# Mutating an antibody Fv against a YARHG domain-containing protein

The target is a bacterial YARHG domain-containing protein: MKKAAIAALLFLAGATPGLAQSCDEFWYQRNMIYKEAGYCFKTANAIRNFGNAGCKYDDQADVPLSARLRAEIAEIKSLERAMKCAP

The starting Fv, with VH and VL each numbered sequentially: VH: QVQLVQSGAEVKKPGSSVKVSCKASGGSINYYGVSWVRQAPGQGLEYLGWISPYFDTAKYNEKFKGRVTITADKSTSTAYMELSSLRSEDTAVYYCARGMPLVFFELISIEYWGQGTMVTVSS VL: DVVMTQSPLSLPVTLGQPASISCRSSQSLVFLLGIILLYWFQQRPGQSPRRLIYKASNLDSGVPDRFSGSGSGTDFTLKISRVEAEDVGVYYCMQSLHGPVTFGQGTKLEIK

Here is the predicted structure of the unmutated complex.
């Protein structure tokens, strides 16, 4: 179910397969960092992919991330902008 | 702290197959990529391929395409590497390694390694 | 495939002295935004490899600050400011920009 939903979303984005898949992979990667740190996702897409079981923090600003992980998220966001991924 | 625990050493005859398992302990592989790397005795590191369990997508070093199969079982958080048509030059320690799941750009980040599995192929 | 060439292949070092390992790639390892997909690993005798440096210059968690990485494009360096006994092992560079992932030949660091 999750794989089918992601595949459909990538295809509907209308980008070349490589670019659309890259945007999904970058989105997935940065949200995986939040998931492991205990973030409580707000969007339907994030909840569908990661779930909120056992989450601890309702605000991304409150999530206890190391400086290295915050830098990694910032880098991924910069890559998404460079790839012109949807916000 | 996550640890990758691999199955035990194997002794195989030429022409047979081997399947090595890699299970996450204290964490999961389901959101990550899992790479397989081997090291023949006294030699360097050689990349075999990679799987994203979440995207159900595997990529292989073309040198091994046709002989290597990489799979994952999300319910057990376990990755597998199967190498067929074994030859004596396949004798090596086989490692799994966890990294970031960038399959389509091949931007593989290898962070944590399993303990290795010795596979000996002898006639 | 991208060829990763390390120098030297054997590196005897006196305890407390600096060490320097070179890695050269056959193609540029610079990705978008100047991100460099070059990594360094340490393999102590009888152990699995361990990541030391990611993206050319970033020190991994738990790695002593006597290790550093530098370089861009095709030329990269791993330095140890003061070699300690536990630094004995083989050091590998790795690139992940161009499929398939490839490693350098390894540099064996020994205490002389």
């Amino acid at each position: 179910m999750k794989k089918a939903a992601i595949a459909a979303l990538l295809f509907l984005a209308g980008a070349t397969p490589g670019l659309a898949q890259s945007c999904d992979e970058f989105w997935y990667q940065r949200n995986m960092i939040y998931k492991e740190a205990g973030y409580c996702f707000k969007t339907a897409n994030a909840i569908r992919n990661f779930g909120n079981a056992g989450c601890k923090y309702d605000d991304q600003a409150d999530v206890p991330l190391s400086a290295r992980l915050r830098a990694e998220i910032a880098e991924i966001k910069s890559l998404e902008r460079a790839m012109k991924c949807a916000p | 702290q996550v640890q990758l625990v691999q199955s035990g050493a194997e002794v195989k005859k030429p022409g047979s197959s081997v399947k090595v398992s890699c299970k996450a302990s204290g964490g999961s592989i389901n959101y990550y990529g899992v790479s397989w790397v081997r090291q023949a005795p006294g030699q360097g590191l050689e990349y075999l391929g990679w799987i994203s369990p979440y995207f159900d997508t595997a990529k292989y070093n073309e040198k091994f395409k046709g002989r290597v199969t990489i799979t994952a079982d999300k319910s057990t958080s376990t990755a597998y590497m199967e190498l067929s048509s074994l030859r004596s030059e396949d004798t090596a320690v086989y490692y799994c390694a966890r990294g970031m799941p960038l399959v389509f750009f091949e931007l593989i980040s290898i962070e944590y390694w399993g303990q290795g599995t010795m596979v000996t192929v002898s006639s | 495939d991208v060829v990763m060439t390390q120098s030297p292949l054997s590196l005897p070092v006196t305890l407390g002295q600096p060490a320097s390992i070179s890695c050269r790639s056959s193609q540029s390892l610079v990705f978008l935004l100047g991100i460099i997909l070059l990594y360094w690993f340490q393999q102590r005798p009888g152990q699995s490899p361990r990541r030391l440096i990611y993206k050319a210059s970033n020190l991994d968690s738990g790695v002593p600050d006597r290790f550093s990485g530098s370089g861009s494009g095709t030329d990269f360096t791993l330095k140890i400011s003061r070699v300690e006994a536990e630094d004995v092992g083989v050091y590998y560079c790795m690139q992940s920009l161009h499929g398939p992932v490839t490693f350098g030949q390894g540099t064996k660091l020994e205490i002389k």

All structures and binding changes described here are computed predictions, not laboratory measurements.

## VH Tyr31Gly

VH Tyr31Gly is expected to weaken binding. In the starting design, this CDR-H1 tyrosine rests against target Tyr28, Met32 and Phe50. With glycine, the complex cannot be modelled reliably. A likely reason is that glycine has no side chain to cover this largely nonpolar patch.

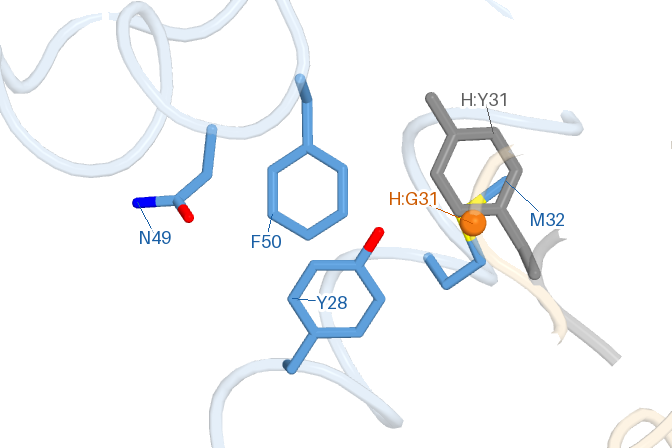
VH Tyr31Gly beside target Tyr28, Met32 and Phe50, with the old side chain in gray, the new residue in orange and target residues in blue. Each close-up shows one of several predicted models, with close polar atoms joined by dashes; the text counts only contacts that most of the models share.

## VH Tyr54Thr

VH Tyr54Thr is predicted to roughly match the running best, still the starting design, and is not kept. The CDR-H2 tyrosine touches target Tyr28 and Asn49 and hydrogen-bonds to the latter. Threonine retains only the Tyr28 contact.

The Fv shifts, however. VH Tyr31 gains a hydrogen bond to the backbone of target Asn49, VH Phe105 meets target Lys3, and VL Leu32 meets target Ala7. These additions may offset the loss.

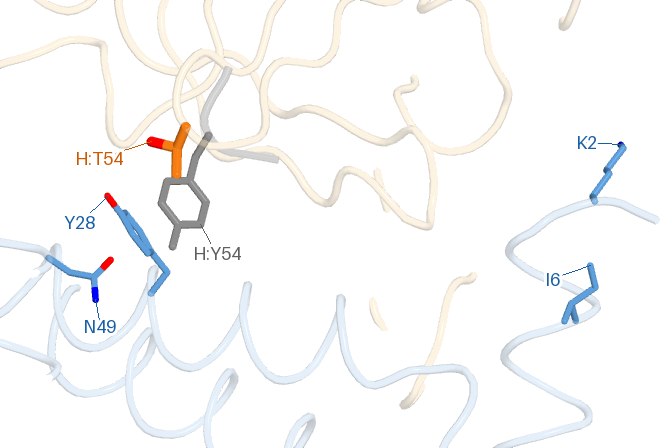
VH Tyr54Thr with target Tyr28 and Asn49.

## VH Tyr54Glu

The VH Tyr54Glu variant is computed to bind the target far less strongly than the running best. The ring that lies against target Tyr28 and Asn49 is gone, and no dependable binding arrangement emerges. Since threonine is tolerated, ring loss alone is an unlikely explanation. A negative charge, costly to remove from water, probably suits this site poorly.

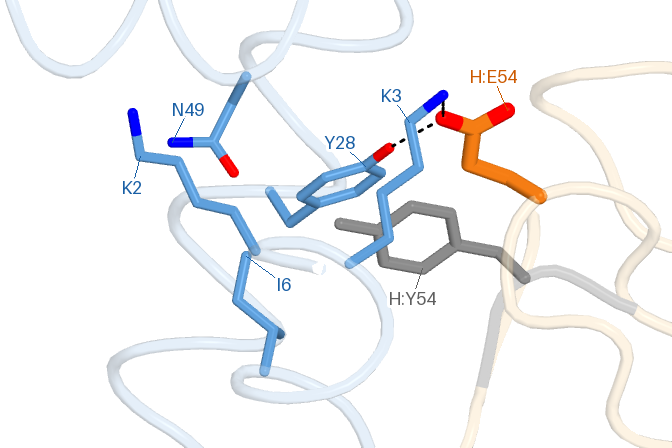
VH Tyr54Glu with target Lys2, Lys3, Tyr28 and Asn49.

## VL Leu33Ser

VL Leu33Ser is expected to reduce binding. This CDR-L1 leucine sits against Ser78, Leu79 and Ala82 on a target helix, whereas the serine variant's placement is uncertain. A small polar side chain presumably cannot replace leucine's hydrophobic contact.

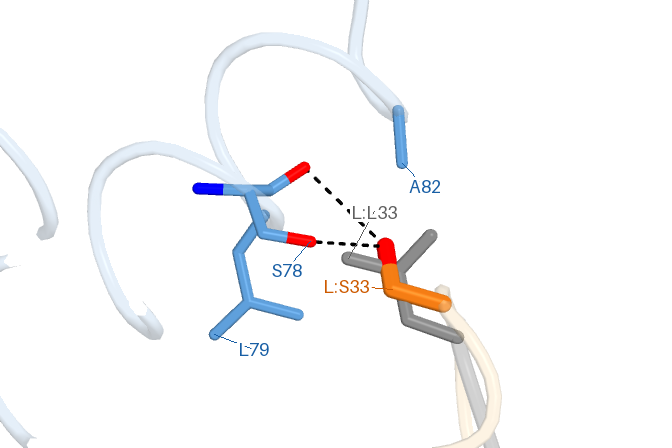
VL Leu33Ser with target Ser78, Leu79 and Ala82.

## VH Tyr31His

Set against the running best, VH Tyr31His comes out about level in the prediction and is not adopted. As the Fv repositions, histidine loses tyrosine's contact with target Phe50, but stays against target Tyr28 and Met32 and adds a hydrogen bond to Tyr28. Taken with the glycine result, this suggests that either flat ring can cover the patch adequately.

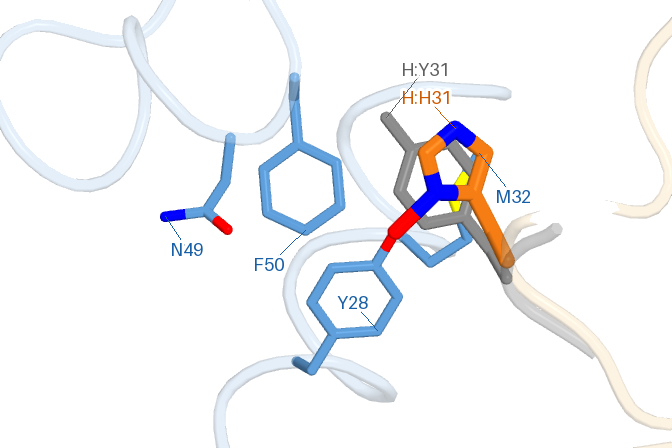
VH Tyr31His with target Tyr28, Met32 and Phe50.

## VH Pro101Ile

VH Pro101Ile is expected to improve binding, and the variant becomes the running best. The CDR-H3 proline only grazes target Gln29, while isoleucine forms a backbone hydrogen bond with it. The binding orientation adjusts, adding hydrogen bonds from VH Tyr31 to the backbone of target Asn49 and from VH Tyr54 to target Tyr28, plus a backbone hydrogen bond between VH Phe105 and target Lys3.

Proline restricts a loop's shape and has no amide hydrogen to donate. The benefit may therefore come more from freeing the backbone than from isoleucine's side chain.

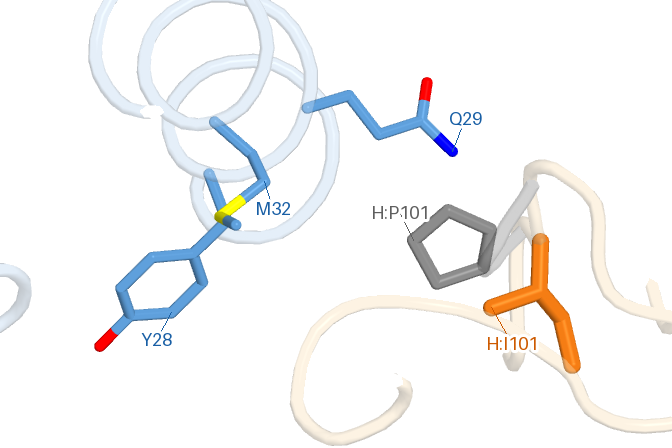
VH Pro101Ile with target Tyr28, Gln29 and Met32.

## VL Leu33Phe

Modelled binding to the target is far weaker for the VL Leu33Phe variant than for the running best. Leucine now contacts target Ser78 and Leu79, and phenylalanine leaves the Fv without a credible fit. Serine also fares poorly here, so the site seems to need leucine's size and shape as well as its hydrophobicity.

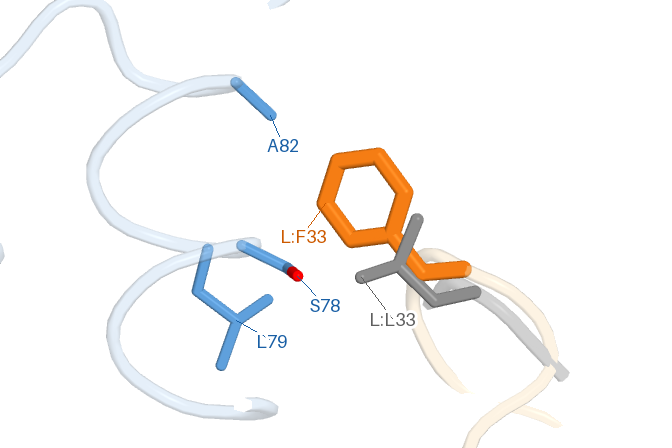
VL Leu33Phe with target Ser78, Leu79 and Ala82.

## VH Tyr54His

VH Tyr54His is expected to strengthen binding and is carried forward. Histidine stays against target Tyr28 but gives up tyrosine's hydrogen bonds to that residue and to target Asn49. In CDR-H3, VH Met100 gains contact with target Met32 and VH Leu102 with target Gln29, while VH Glu106 loses its hold on target Lys3.

The smaller ring may let CDR-H3 settle more closely on the helix. A mutation has to be judged across the interface, since its own contacts can mislead.

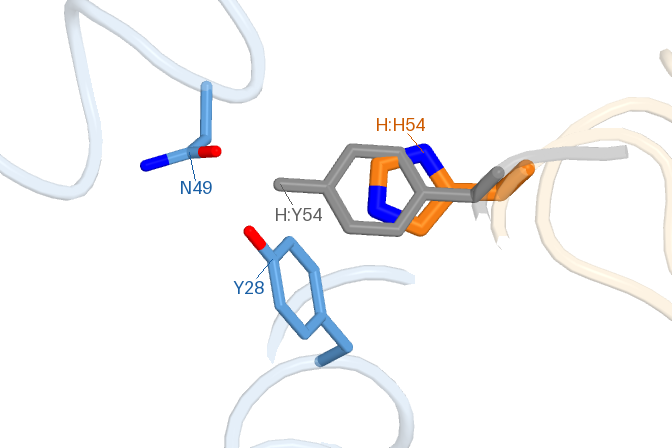
VH Tyr54His with target Tyr28 and Asn49.

## VL Leu32Asp

VL Leu32Asp is predicted to fall far short of the running best. The CDR-L1 leucine leans on target Leu79, and with aspartate the complex has no well-defined arrangement. Trading a nonpolar contact for a charge beside a hydrophobic residue is a plausible cause.

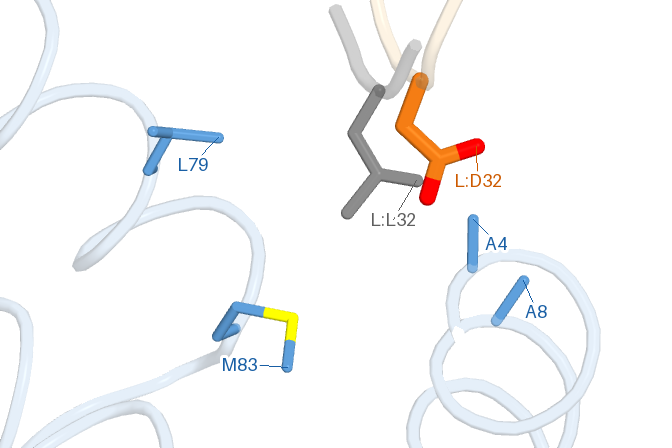
VL Leu32Asp, overlaid on the earlier design's pose, with target Ala4, Ala8, Leu79 and Met83.

## VH Phe105Asp

The VH Phe105Asp variant is computed to bind much less strongly than the running best. The CDR-H3 phenylalanine lies across target Lys3, Ala4 and Ala7, whereas aspartate makes no lasting contact.

Its neighbours change too. VH Leu102 loses target Gln29, VH Phe104 loses target Gly18, and VH Val103 loses its backbone hydrogen bond to target Glu25 while gaining contact with target Phe26. The ring appears to help seat the whole loop.

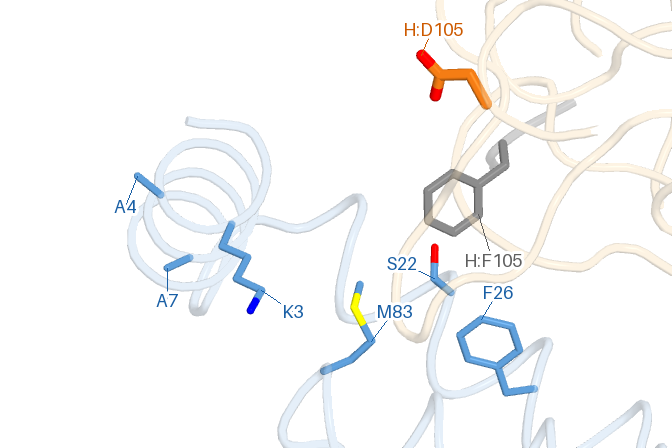
VH Phe105Asp with target Lys3, Ala4, Ala7 and Phe26.

## VH Ser28Thr

VH Ser28Thr is expected to improve binding and joins the running best. Threonine adds a methyl group at this CDR-H1 position, but both residues merely brush target Glu36. The contacts do not explain the gain.

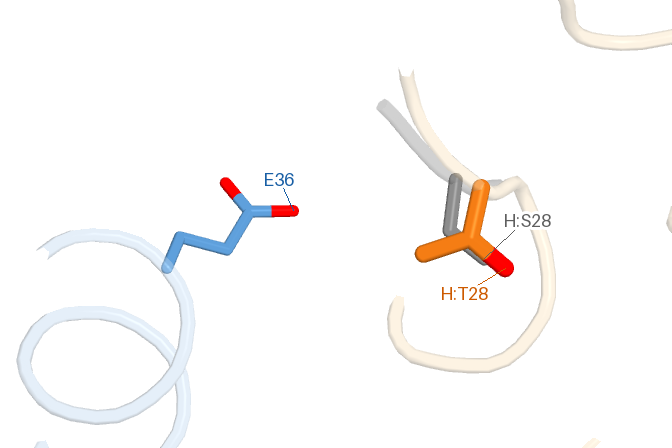
VH Ser28Thr with target Glu36.

## VL Leu32Gly

VL Leu32Gly is predicted to underperform the running best by a wide margin. Leucine at this stage only skims target Ala7, Leu79 and Met83, yet the glycine variant cannot be placed with confidence. Together with the aspartate result, this suggests that leucine provides nonpolar cover or supports the shape of CDR-L1, mattering more than its light contacts imply.

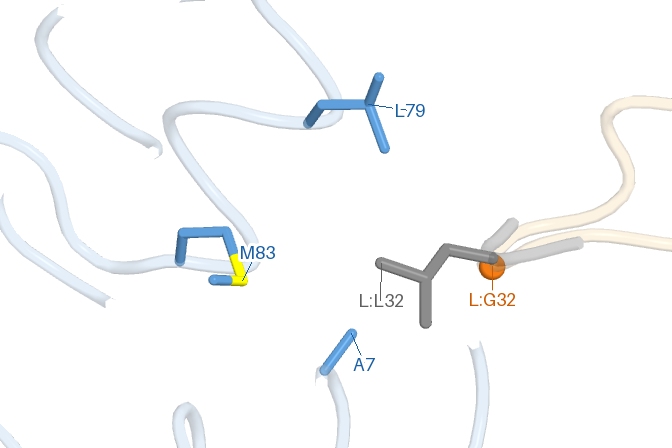
VL Leu32Gly with target Ala7, Leu79 and Met83.

## VL Ser96Gly

The VL Ser96Gly variant is modelled to bind more strongly than the running best and takes its place. Neither residue at this CDR-L3 position holds a contact with the target. Elsewhere, VH Tyr31 gains target Lys35, VH Val103 settles against target Glu25, and VH Phe105 exchanges packing against target Lys3 for target Met83. VL Lys55 loses its packing against target Glu75.

The effect is probably indirect, with the smaller, more flexible glycine allowing nearby loops to adjust.

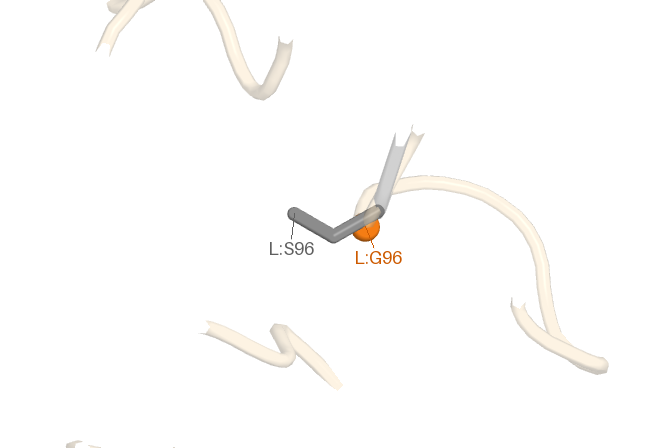
VL Ser96Gly, with no target residue near enough to be drawn.

## VH His54Tyr

The reversion VH His54Tyr is expected to weaken binding. In the running best, histidine now both touches and hydrogen-bonds to target Tyr28. Tyrosine keeps the packing but hydrogen-bonds to target Asn49 instead. Histidine is thus preferred in two backgrounds, which suggests that reaching Asn49 matters less than a compact fit beside Tyr28.

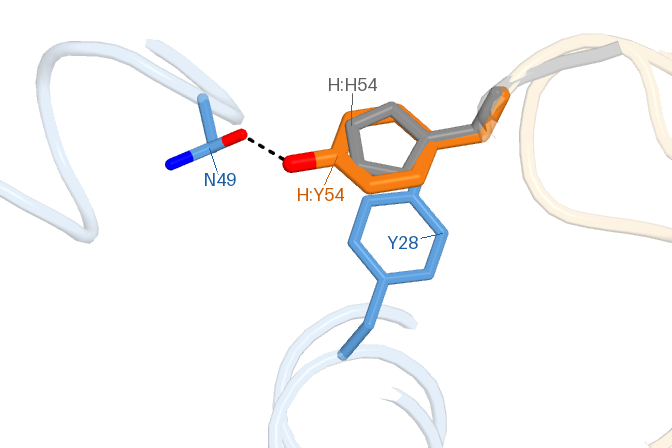
VH His54Tyr with target Tyr28 and Asn49.

## VL Gln27Ala

VL Gln27Ala is predicted to stand about even with the running best and is left out. The CDR-L1 glutamine makes only glancing contact with target Met1. Alanine loses this, and VL Leu32 parts from target Ala7, apparently at little cost.

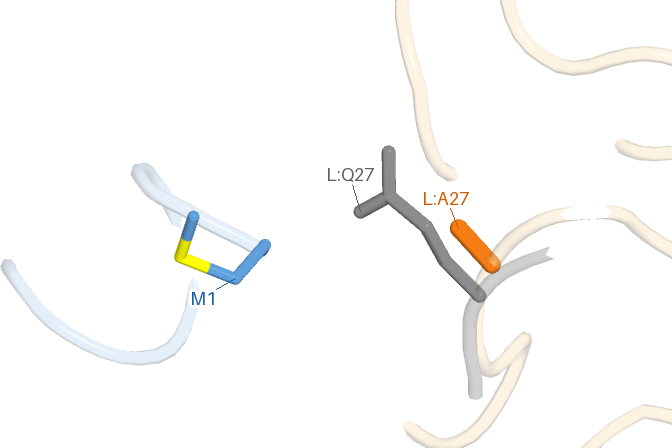
VL Gln27Ala with target Met1.

## VH Glu106Tyr

Computed binding to the target is weaker for the VH Glu106Tyr variant than for the running best. The CDR-H3 glutamate has by now regained its backbone hydrogen bond with target Lys3, which tyrosine scarcely reaches. Glutamate's negative charge may help hold the loop near the lysine.

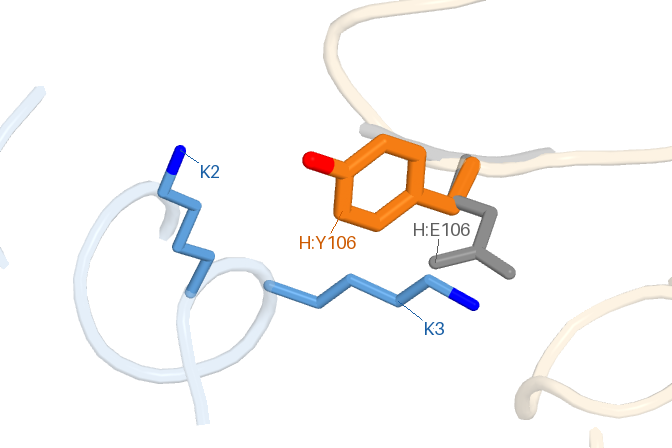
VH Glu106Tyr with target Lys2 and Lys3.

## VH Glu106Leu

VH Glu106Leu is expected to reduce binding. Leucine loses the bond to target Lys3 and finds no stable partner. VH Phe105 moves from target Ala7 to target Ser22 and Phe26, while packing is lost between VH Val103 and target Glu25 and between VL Leu32 and target Ala7. Both uncharged replacements fare worse, consistent with a role for glutamate's charge.

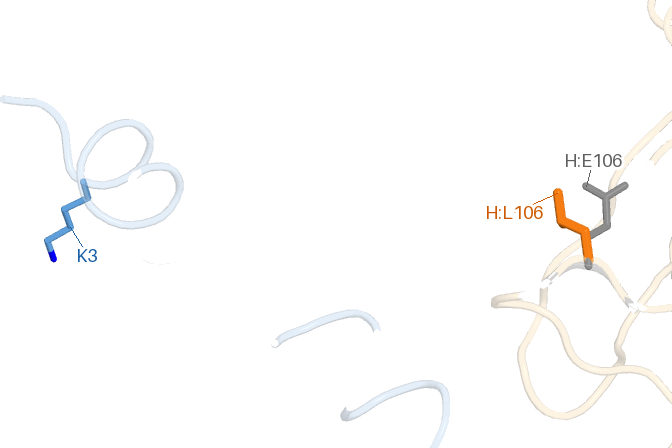
VH Glu106Leu with target Lys3.

## VH Ser28Thr, Tyr54His and Pro101Ile with VL Ser96Gly

The best design overall carries these four mutations. It has a confidently modelled interface and is predicted to bind far better than the starting Fv.

Its sequence: VH: QVQLVQSGAEVKKPGSSVKVSCKASGGTINYYGVSWVRQAPGQGLEYLGWISPHFDTAKYNEKFKGRVTITADKSTSTAYMELSSLRSEDTAVYYCARGMILVFFELISIEYWGQGTMVTVSS VL: DVVMTQSPLSLPVTLGQPASISCRSSQSLVFLLGIILLYWFQQRPGQSPRRLIYKASNLDSGVPDRFSGSGSGTDFTLKISRVEAEDVGVYYCMQGLHGPVTFGQGTKLEIK

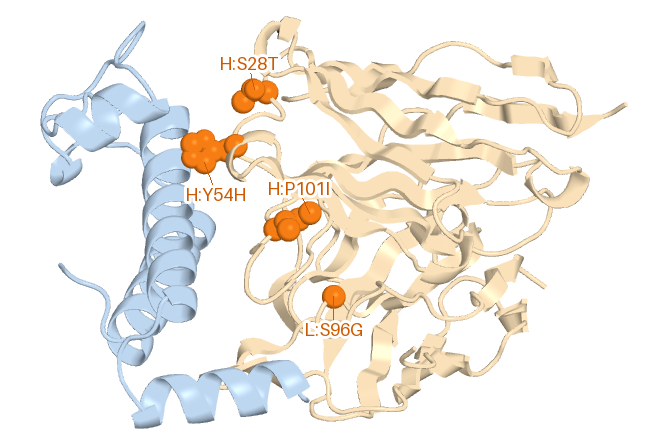
The final complex, with the target in pale blue, the Fv in pale orange and side chains that differ from the start as orange spheres.

## What the predictions favor

The predictions favor rings around target Tyr28 and Met32: tyrosine or histidine at VH 31, and histidine at VH 54. VH Tyr32 and Phe55 also line this surface, though neither is varied.

CDR-H3 carries much of the interface, combining nonpolar side chains with backbone hydrogen bonds to target Lys3, Glu25 and Gln29. Here the preferences are isoleucine over proline at VH 101, phenylalanine at VH 105 and glutamate at VH 106. Near target Leu79, leucine is favored at both VL 32 and VL 33. Salt bridges join VL Lys55 to target Glu75 and VH Glu111 to target Arg68, but their importance is untested. Threonine at VH 28 and glycine at VL 96 are favored despite little or no direct contact.

The predictions argue against acidic residues at VH 54, VH 105 and VL 32, glycine at VH 31 and VL 32, serine or phenylalanine at VL 33, and tyrosine or leucine at VH 106.